Biochemist: The target is a bacterial MarR family transcriptional regulator: MAQIDTVAAVRRFNRFYTRAIGVLERSYMGGPYTLAENRVLYEIAHGAGVTPSAIAQALDLDAGYLSRMLGRLERDGLVARARSPSDGRSVTLNLTPQGEAFFASLNARTVERVEAMIGDLSSPQKAELAGALDTAQALLAPQAAKPPIVLRPHAVGDMGWVTERHGVFYGQAYGWAPKIEAVTARICADFLDNFDPDWERCWIAERGGERVGSVFMVRESEGVARLRLLLLEPSARGEGLGKRLVDECIAFAREKGYREIVLWTHEVLTAARAIYAAAGFQLVDNYVHDDFGKPEVSETWRLRL

The starting design is a 66-residue minibinder: MKEMTDEELYELMDQYLDIEDPEEFAKFLEKFPNATDDQLEEFKQFLKDQLDPEFIKIFKEFKKSR

The two are predicted to dock like this:
């Protein structure tokens, strides 16, 4: 059995990136200070009023070592100490105007290095790189601030994404492949062929340029709209996106004057069912089918507007 | 006894980037020059940036033995 070698992959990237951004090239970083001293400056710059003990804890630094670095930075005029206004026993640290200027020049050199590293990439390649980095950060540091999720109309390529995500997710999770992929592809093709923007809409949810969700409203019949293909990526679950997408569908249907919304789902899709129930949809019919390769209970839900 | 310059420290950091396994790292440390306490702390911080917990453990043991 092949081993998962994620540790090696992370280490390879870290080693590559350390050289690529030039942190070991002291002449290019342009300063008399060590890597550690520059990190201390970074902590002070981003945590105005930070204490030495907070820095030592954040960077896991020996207290004596930090004290010597701070002493040098103070002597050189980059850092100033002050007593905490709220606790006279503690000392806070701030950059002086000279320290601010030095830190700004260091940041400018860092930006220049990154710009050179990516400068030959096309705009689509830069977007791909940014998306890959967002994915890695989300997996490794889930508490980091996330870009907001924005909703947009569908564009070229989105139906391919919708089809792929349904096939992969429901195929892996429920064993519905390849049939669910084929069904989704037909729904997407029909949507594009018959799209009437006066009565129909597809919402694509994006975070930082990455698609994380979708939902469709199509016209079923006179006065009846159909909600289809609600999908949330795992990375976007637990943030109210499902409710937000369904609320958009309901608001759209009301705006257009539909009498009701119907949808088709499955008993095993408990998360989606909870969203529909919370929005006021009611289960009105069910039956068993095996079109996806095994018996499943399908359901029709309805919301009267 | 001549202490390591900062330039030599950064050269050792660059050499570390080519080391892939813990036994190789232990051998690398056998040749580590005389370093100040501050240089040893800086190298430890560099190892933490590389997310190398086994190497950090080896380095801490090396540091204690000096």
């Amino acid at each position: 059995m092949a081993q998962i070698d994620t540790v090696a992959a992370v280490r390879r990237f870290n080693r590559f990136y350390t050289r690529a951004i030039g942190v070991l090239e002291r002449s290019y970083m342009g300063g008399p200070y060590t890597l550690a001293e520059n990190r201390v400056l970074y902590e002070i710059a981003h945590g105005a009023g930070v204490t030495p003990s907070a820095i030592a804890q954040a960077l896991d630094l020996d207290a004596g070592y930090l004290s010597r670095m701070l002493g040098r930075l103070e002597r050189d005029g980059l850092v100033a100490r002050a007593r905490s206004p709220s606790d006279g026993r503690s000392v806070t640290l701030n950059l002086t105007p000279q320290g601010e200027a030095f830190f700004a020049s260091l940041n400018a050199r860092t930006v220049e290095r990154v710009e050179a590293m990516i400068g030959d990439l096309s705009s689509p390649q830069k977007a791909e790189l940014a998306g890959a980095l967002d994915t890695a950060q989300a997996l490794l540091a889930p508490q980091a601030a996330k870009p907001p999720i924005v909703l947009r109309p569908h564009a070229v390529g989105d139906m391919g994404w919708v089809t792929e995500r349904h096939g992969v997710f429901y195929g892996q999770a429920y064993g519905w492949a390849p049939k669910i992929e084929a069904v989704t592809a037909r729904i997407c093709a029909d949507f594009l062929d018959n799209f009437d923007p006066d009565w129909e809409r597809c919402w694509i949810a994006e975070r930082g340029g990455e698609r994380v969700g979708s939902v469709f409203m199509v016209r079923e019949s006179e006065g009846v709209a159909r909600l289809r293909l609600l999908l949330l990526e795992p990375s976007a679950r637990g943030e109210g996106l499902g409710k937000r997408l369904v609320d958009e569908c309901i608001a759209f249907a009301r705006e257009k004057g539909y009498r009701e919304i119907v949808l088709w789902t499955h008993e095993v899709l408990t998360a989606a069912r909870a969203i529909y129930a919370a929005a006021g949809f009611q289960l009105v019919d069910n039956y068993v089918h095996d079109d996806f390769g095994k018996p499943e209970v399908s359901e029709t839900w309805r919301l009267r507007l | 006894m001549k202490e390591m310059t900062d330039e030599e420290l950064y050269e050792l950091m660059d050499q570390y980037l080519d080391i892939e396994d813990p036994e190789e790292f232990a051998k690398f440390l056998e040749k580590f020059p005389n370093a100040t306490d501050d240089q040893l702390e800086e190298f430890k911080q560099f190892l933490k940036d590389q997310l190398d917990p086994e190497f950090i453990k080896i380095f801490k043991e090396f540091k204690k033995s000096r």

Where do they meet?

Structural biologist: Binder helix 1 lies against target R15, T18, R19 and L24, while helix 3 reaches target L35, R39, D60 and Y65. Every structure and binding outcome here is computed, not measured.

Biochemist: Does E42→D give the target a stronger partner than our reference, the starting design?

Structural biologist: No, an equivalent one is predicted, so the reference stays. The shorter acid in helix 3 trades a hydrogen bond to the target's L35 backbone for one to Y65.

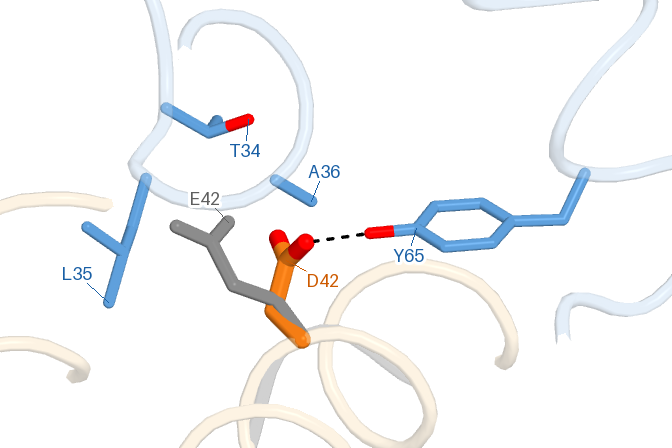
E42→D, with the old side chain gray, the new one orange, and target T34, L35, A36 and Y65 blue. The close-ups each come from a single predicted structure, whose polar contacts are dashed; the text follows the consensus of the predictions, so the two can differ.

Biochemist: What's the binding verdict on L17→F + K44→L + D52→Q?

Structural biologist: Indifferent: no real predicted change. F17 keeps target R15 and T18 but exchanges R19 for N14. Q52 rests against target R11 without the former salt bridge, and position 44 remains peripheral.

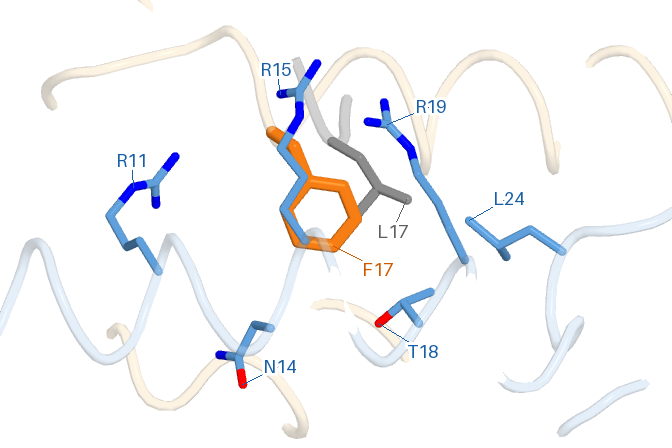
L17→F beside target N14, R15, T18 and R19.

Biochemist: How does K48→M + D49→F + Q50→L look for binding?

Structural biologist: Unremarkable, with modelled binding unchanged. Salt bridges to target D60 and R39 give way to packing, M48 against L59 and D60, and F49 against V23 and L35, perhaps an even trade. L50 retains the backbone hydrogen bond to target N14.

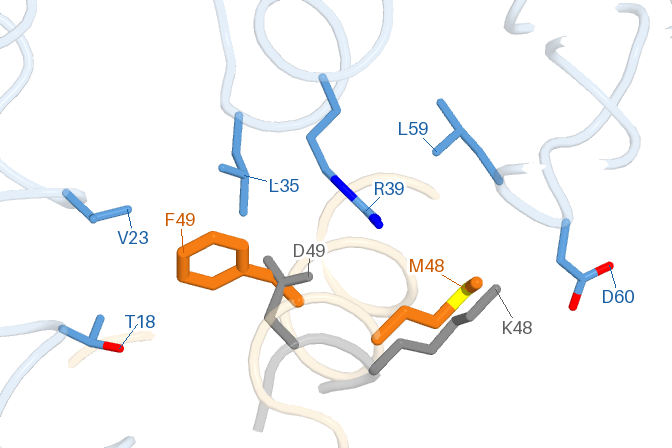
K48→M + D49→F among target V23, L35, R39, L59 and D60.

Biochemist: After M13→I + E42→Y + K44→R, does the binder attach better?

Structural biologist: No, about as before in the prediction. I13 still touches target L24, Y42 lies against target T34 and A36, and R44 pairs with target D60. Lost hydrogen bonds to the target's L35 and L59 backbones may offset the gains.

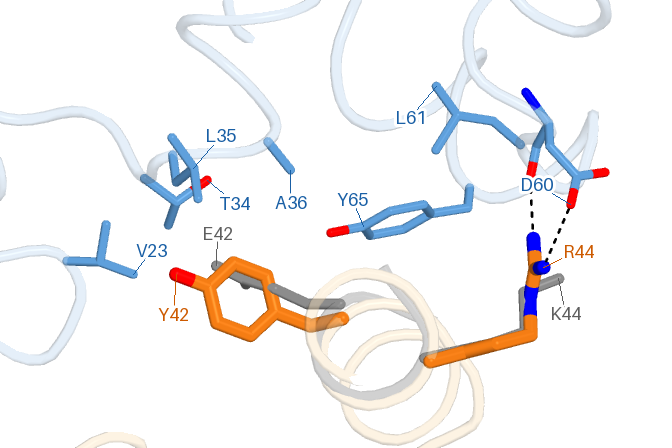
E42→Y + K44→R near target T34, A36 and D60.

Biochemist: Does E20→Y + P33→E + E41→R make a stronger partner?

Structural biologist: Yes, a stronger one is predicted, and this variant becomes the reference. Loop residue 20, previously hardly engaged, now leans on target R15. R41 still touches target D62 and Y65, its charge plausibly suiting D62 despite nearby R68. E33 makes no lasting contact. No single mutation can take the credit.

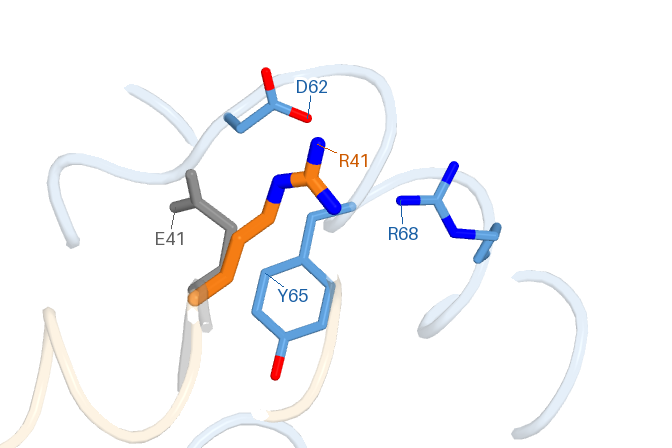
E41→R beside target D62, Y65 and R68.

Biochemist: What's the verdict on Q50→L alone?

Structural biologist: Unfavorable: far weaker predicted binding, with no reliable placement of the binder. In this reference, Q50 hydrogen-bonds to target T18, which leucine's side chain cannot do. The starting design lacks that bond, perhaps explaining why it tolerates leucine in combination.

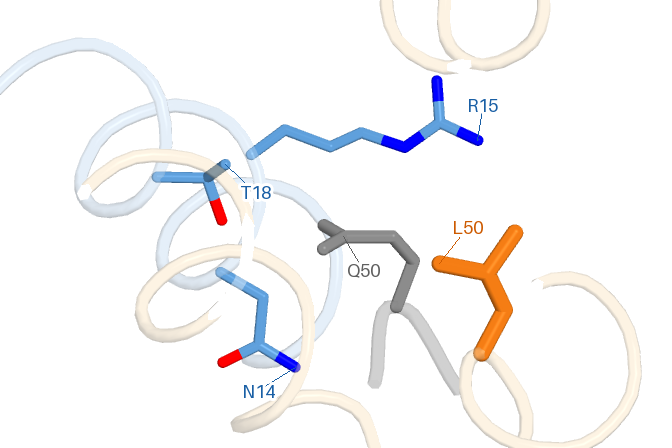
Q50→L, overlaid on the reference pose, near target N14, R15 and T18.

Biochemist: How does D18→Q look?

Structural biologist: Poor; computed binding deteriorates. Neutralizing this helix 1 acid removes its salt bridge to target R19, and binder D14 loses its backbone hydrogen bond to the same arginine. Negative charge seems useful here.

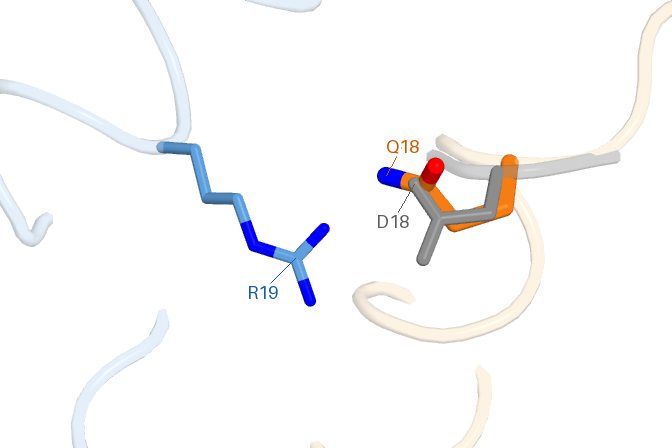
D18→Q beside target R19.

Biochemist: Does the binder attach better after F46→L?

Structural biologist: Yes, it is predicted to, making this the reference. The smaller side chain in helix 3 keeps target L24 but leaves T18, and binder Y16 loses its hydrogen bond to target R15. These contacts don't explain the gain.

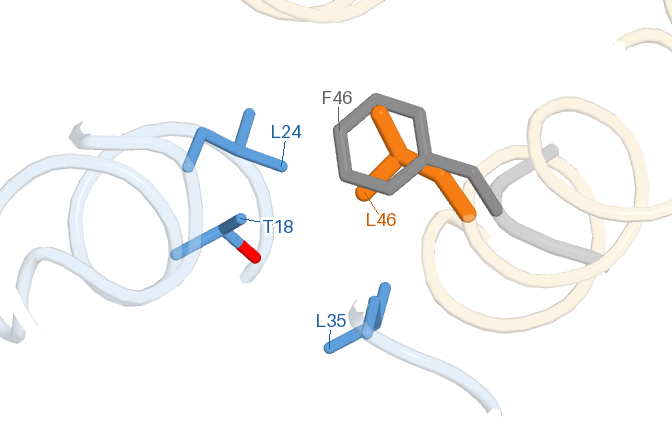
F46→L among target T18, L24 and L35.

Biochemist: Does E42→D + K48→L + D49→L give the target a stronger partner?

Structural biologist: Yes, stronger by prediction, and all three mutations enter the reference. D42 holds the target's L35 and A36 backbones, as E42 does by this stage, but with a shorter side chain. L49 packs against target R39 instead of pairing with its charge. L48 gives up the salt bridge to target D60, and binder K44 takes it over. Their individual effects aren't separable.

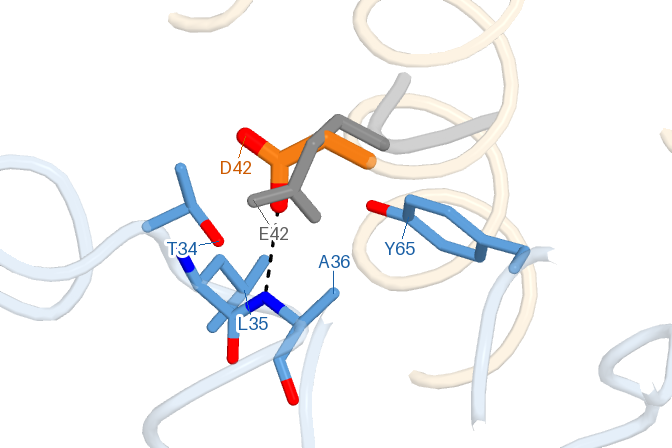
E42→D near target T34, L35, A36 and Y65.

Biochemist: What's the verdict on L46→Y + Q50→N + L51→M?

Structural biologist: Unfavorable: weaker modelled binding. Y46 adds contact with target V23, and position 51 stays marginal. N50 keeps the hydrogen bond to target T18 but loses those to N14 and R15, so shorter reach may contribute.

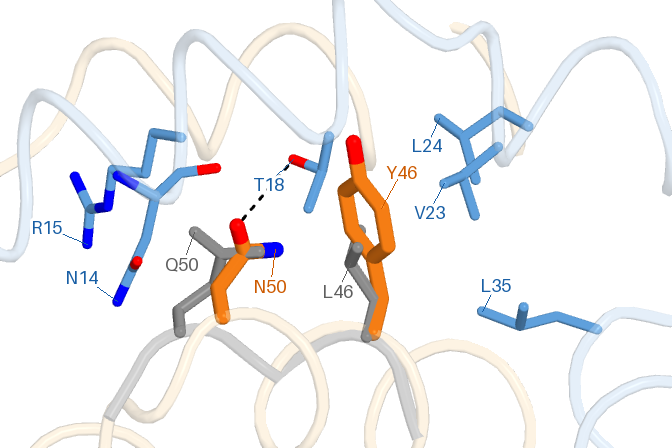
L46→Y + Q50→N among target N14, R15, T18, V23 and L24.

Biochemist: How does D38→E + L46→Y + F55→V look?

Structural biologist: Very poor; predicted binding deteriorates sharply. E38 loses the salt bridge to target R68 and most contact with Y65, suggesting that the acid's length matters. Y46 adds target T18 and V23 without rescuing the variant, and position 55 remains barely involved.

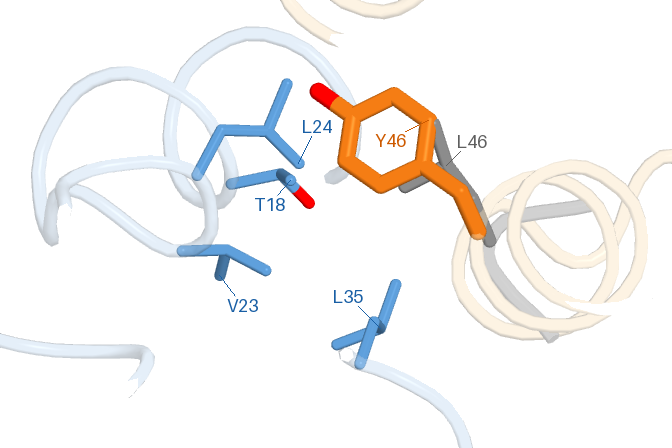
L46→Y among target T18, V23, L24 and L35.

Biochemist: After Q50→Y, does the binder attach better?

Structural biologist: No, less well in the model. Tyrosine still hydrogen-bonds to target T18 and rests against N14, but the bonds to N14 and R15 disappear. Reaching T18 alone appears insufficient.

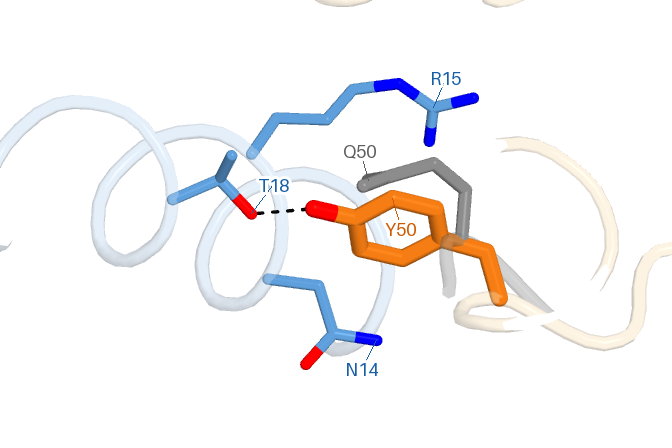
Q50→Y beside target N14, R15 and T18.

Biochemist: Does L17→I + I19→M + D42→G make a stronger partner?

Structural biologist: No, a far weaker one is expected. I17 shifts from target R19 to L24, and M19 preserves the backbone bond to target R15. G42 abandons target T34, L35 and A36, and glycine may also destabilize helix 3.

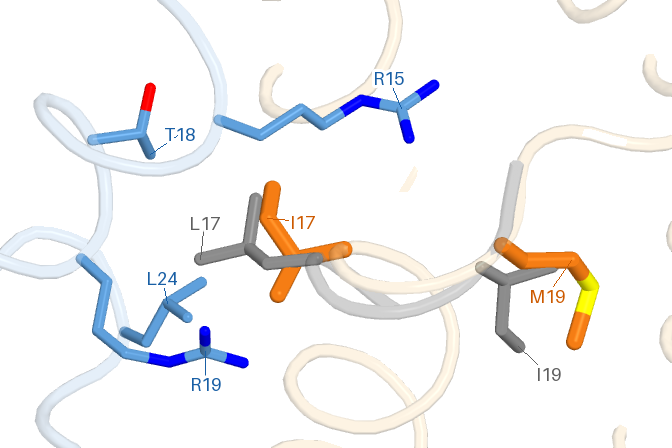
L17→I + I19→M near target R15, T18, R19 and L24.

Biochemist: What's the verdict on R41→E + D42→E + Q50→L?

Structural biologist: Unfavorable: much weaker computed binding. E42 keeps its bonds to the target backbone and adds contacts. However, E41 forfeits the salt bridge that R41 now makes with target D62, and L50 loses the hydrogen bonds to target N14, R15 and T18. Either loss could matter.

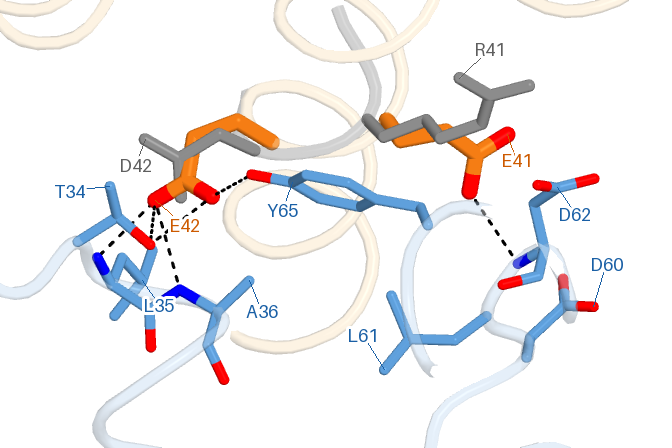
R41→E + D42→E among target T34, L35, A36, D62 and Y65.

Biochemist: How does Y20→E + R41→G + Q50→L look?

Structural biologist: Poor; modelled binding declines. E20 only grazes target R11 and R12, where Y20 has a backbone bond and packing. G41 cannot pair with target D62, and L50 again substitutes packing for hydrogen bonds.

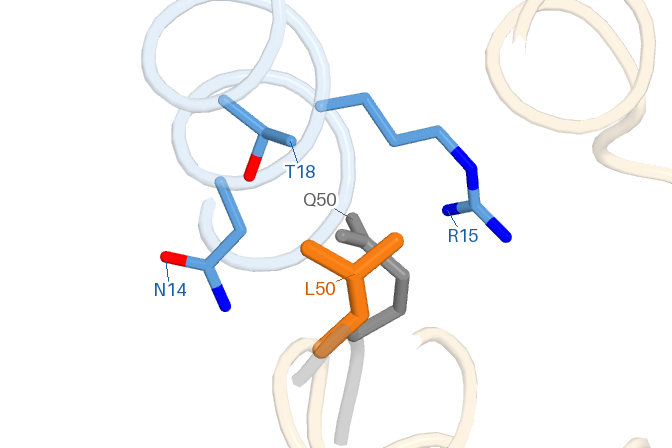
Q50→L beside target N14, R15 and T18.

Biochemist: Does the binder attach better after Q45→F?

Structural biologist: No, far less well by prediction. From helix 3, Q45 hydrogen-bonds to target R39 and the L59 backbone. Phenylalanine touches target A36, L59 and L61 but makes neither link, and binder L46 and L49 lose packing too. This spot seems to need a polar side chain.

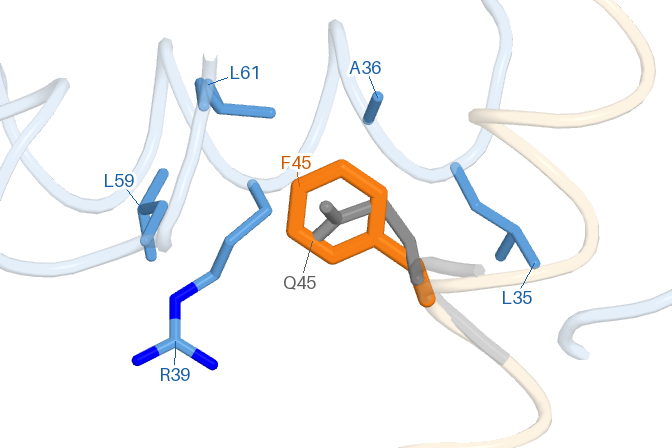
Q45→F among target L35, A36, R39, L59 and L61.

Biochemist: Does L17→A + D42→R + L51→F give a stronger partner?

Structural biologist: No, a far weaker one is predicted, with no trustworthy bound arrangement to inspect. Alanine may sacrifice packing against target R15, T18 and R19, while arginine probably suits the target's L35 and A36 backbones poorly. Position 51 has little contact to lose.

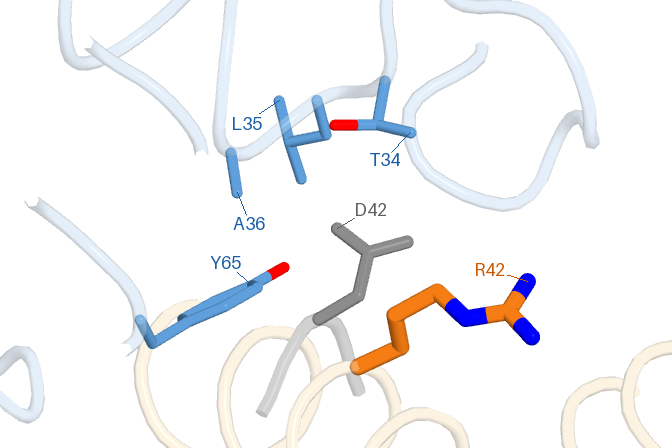
D42→R near target T34, L35, A36 and Y65.

Biochemist: Which design comes out best overall?

Structural biologist: The one carrying E20→Y + P33→E + E41→R + E42→D + F46→L + K48→L + D49→L: MKEMTDEELYELMDQYLDIYDPEEFAKFLEKFENATDDQLRDFKQLLLLQLDPEFIKIFKEFKKSR

Its interface is confidently modelled, and its predicted binding is far better than the starting design's.

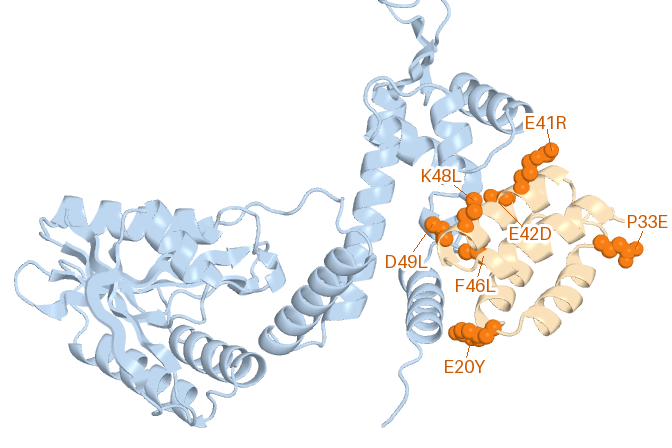
The final complex, with the target pale blue, the binder pale orange and side chains that differ from the start as orange spheres.

Biochemist: So what does this target want from a binder?

Structural biologist: The predictions favor well-placed polar groups: glutamine at 45 for target R39 and L59, glutamine at 50 for target N14, R15 and T18, and an acid at 18 for target R19. They also prefer leucine to phenylalanine at 46, against target L24.

Combined mutations give less direct support for leucine at 17 and 49, tyrosine at 20, aspartate at 38 facing target R68, arginine at 41 facing target D62, and an acid at 42 for the target's L35 and A36 backbones.

The predictions discourage neutralizing 18 or replacing either glutamine with a hydrophobic or aromatic residue and, more tentatively, putting glycine or arginine at 42.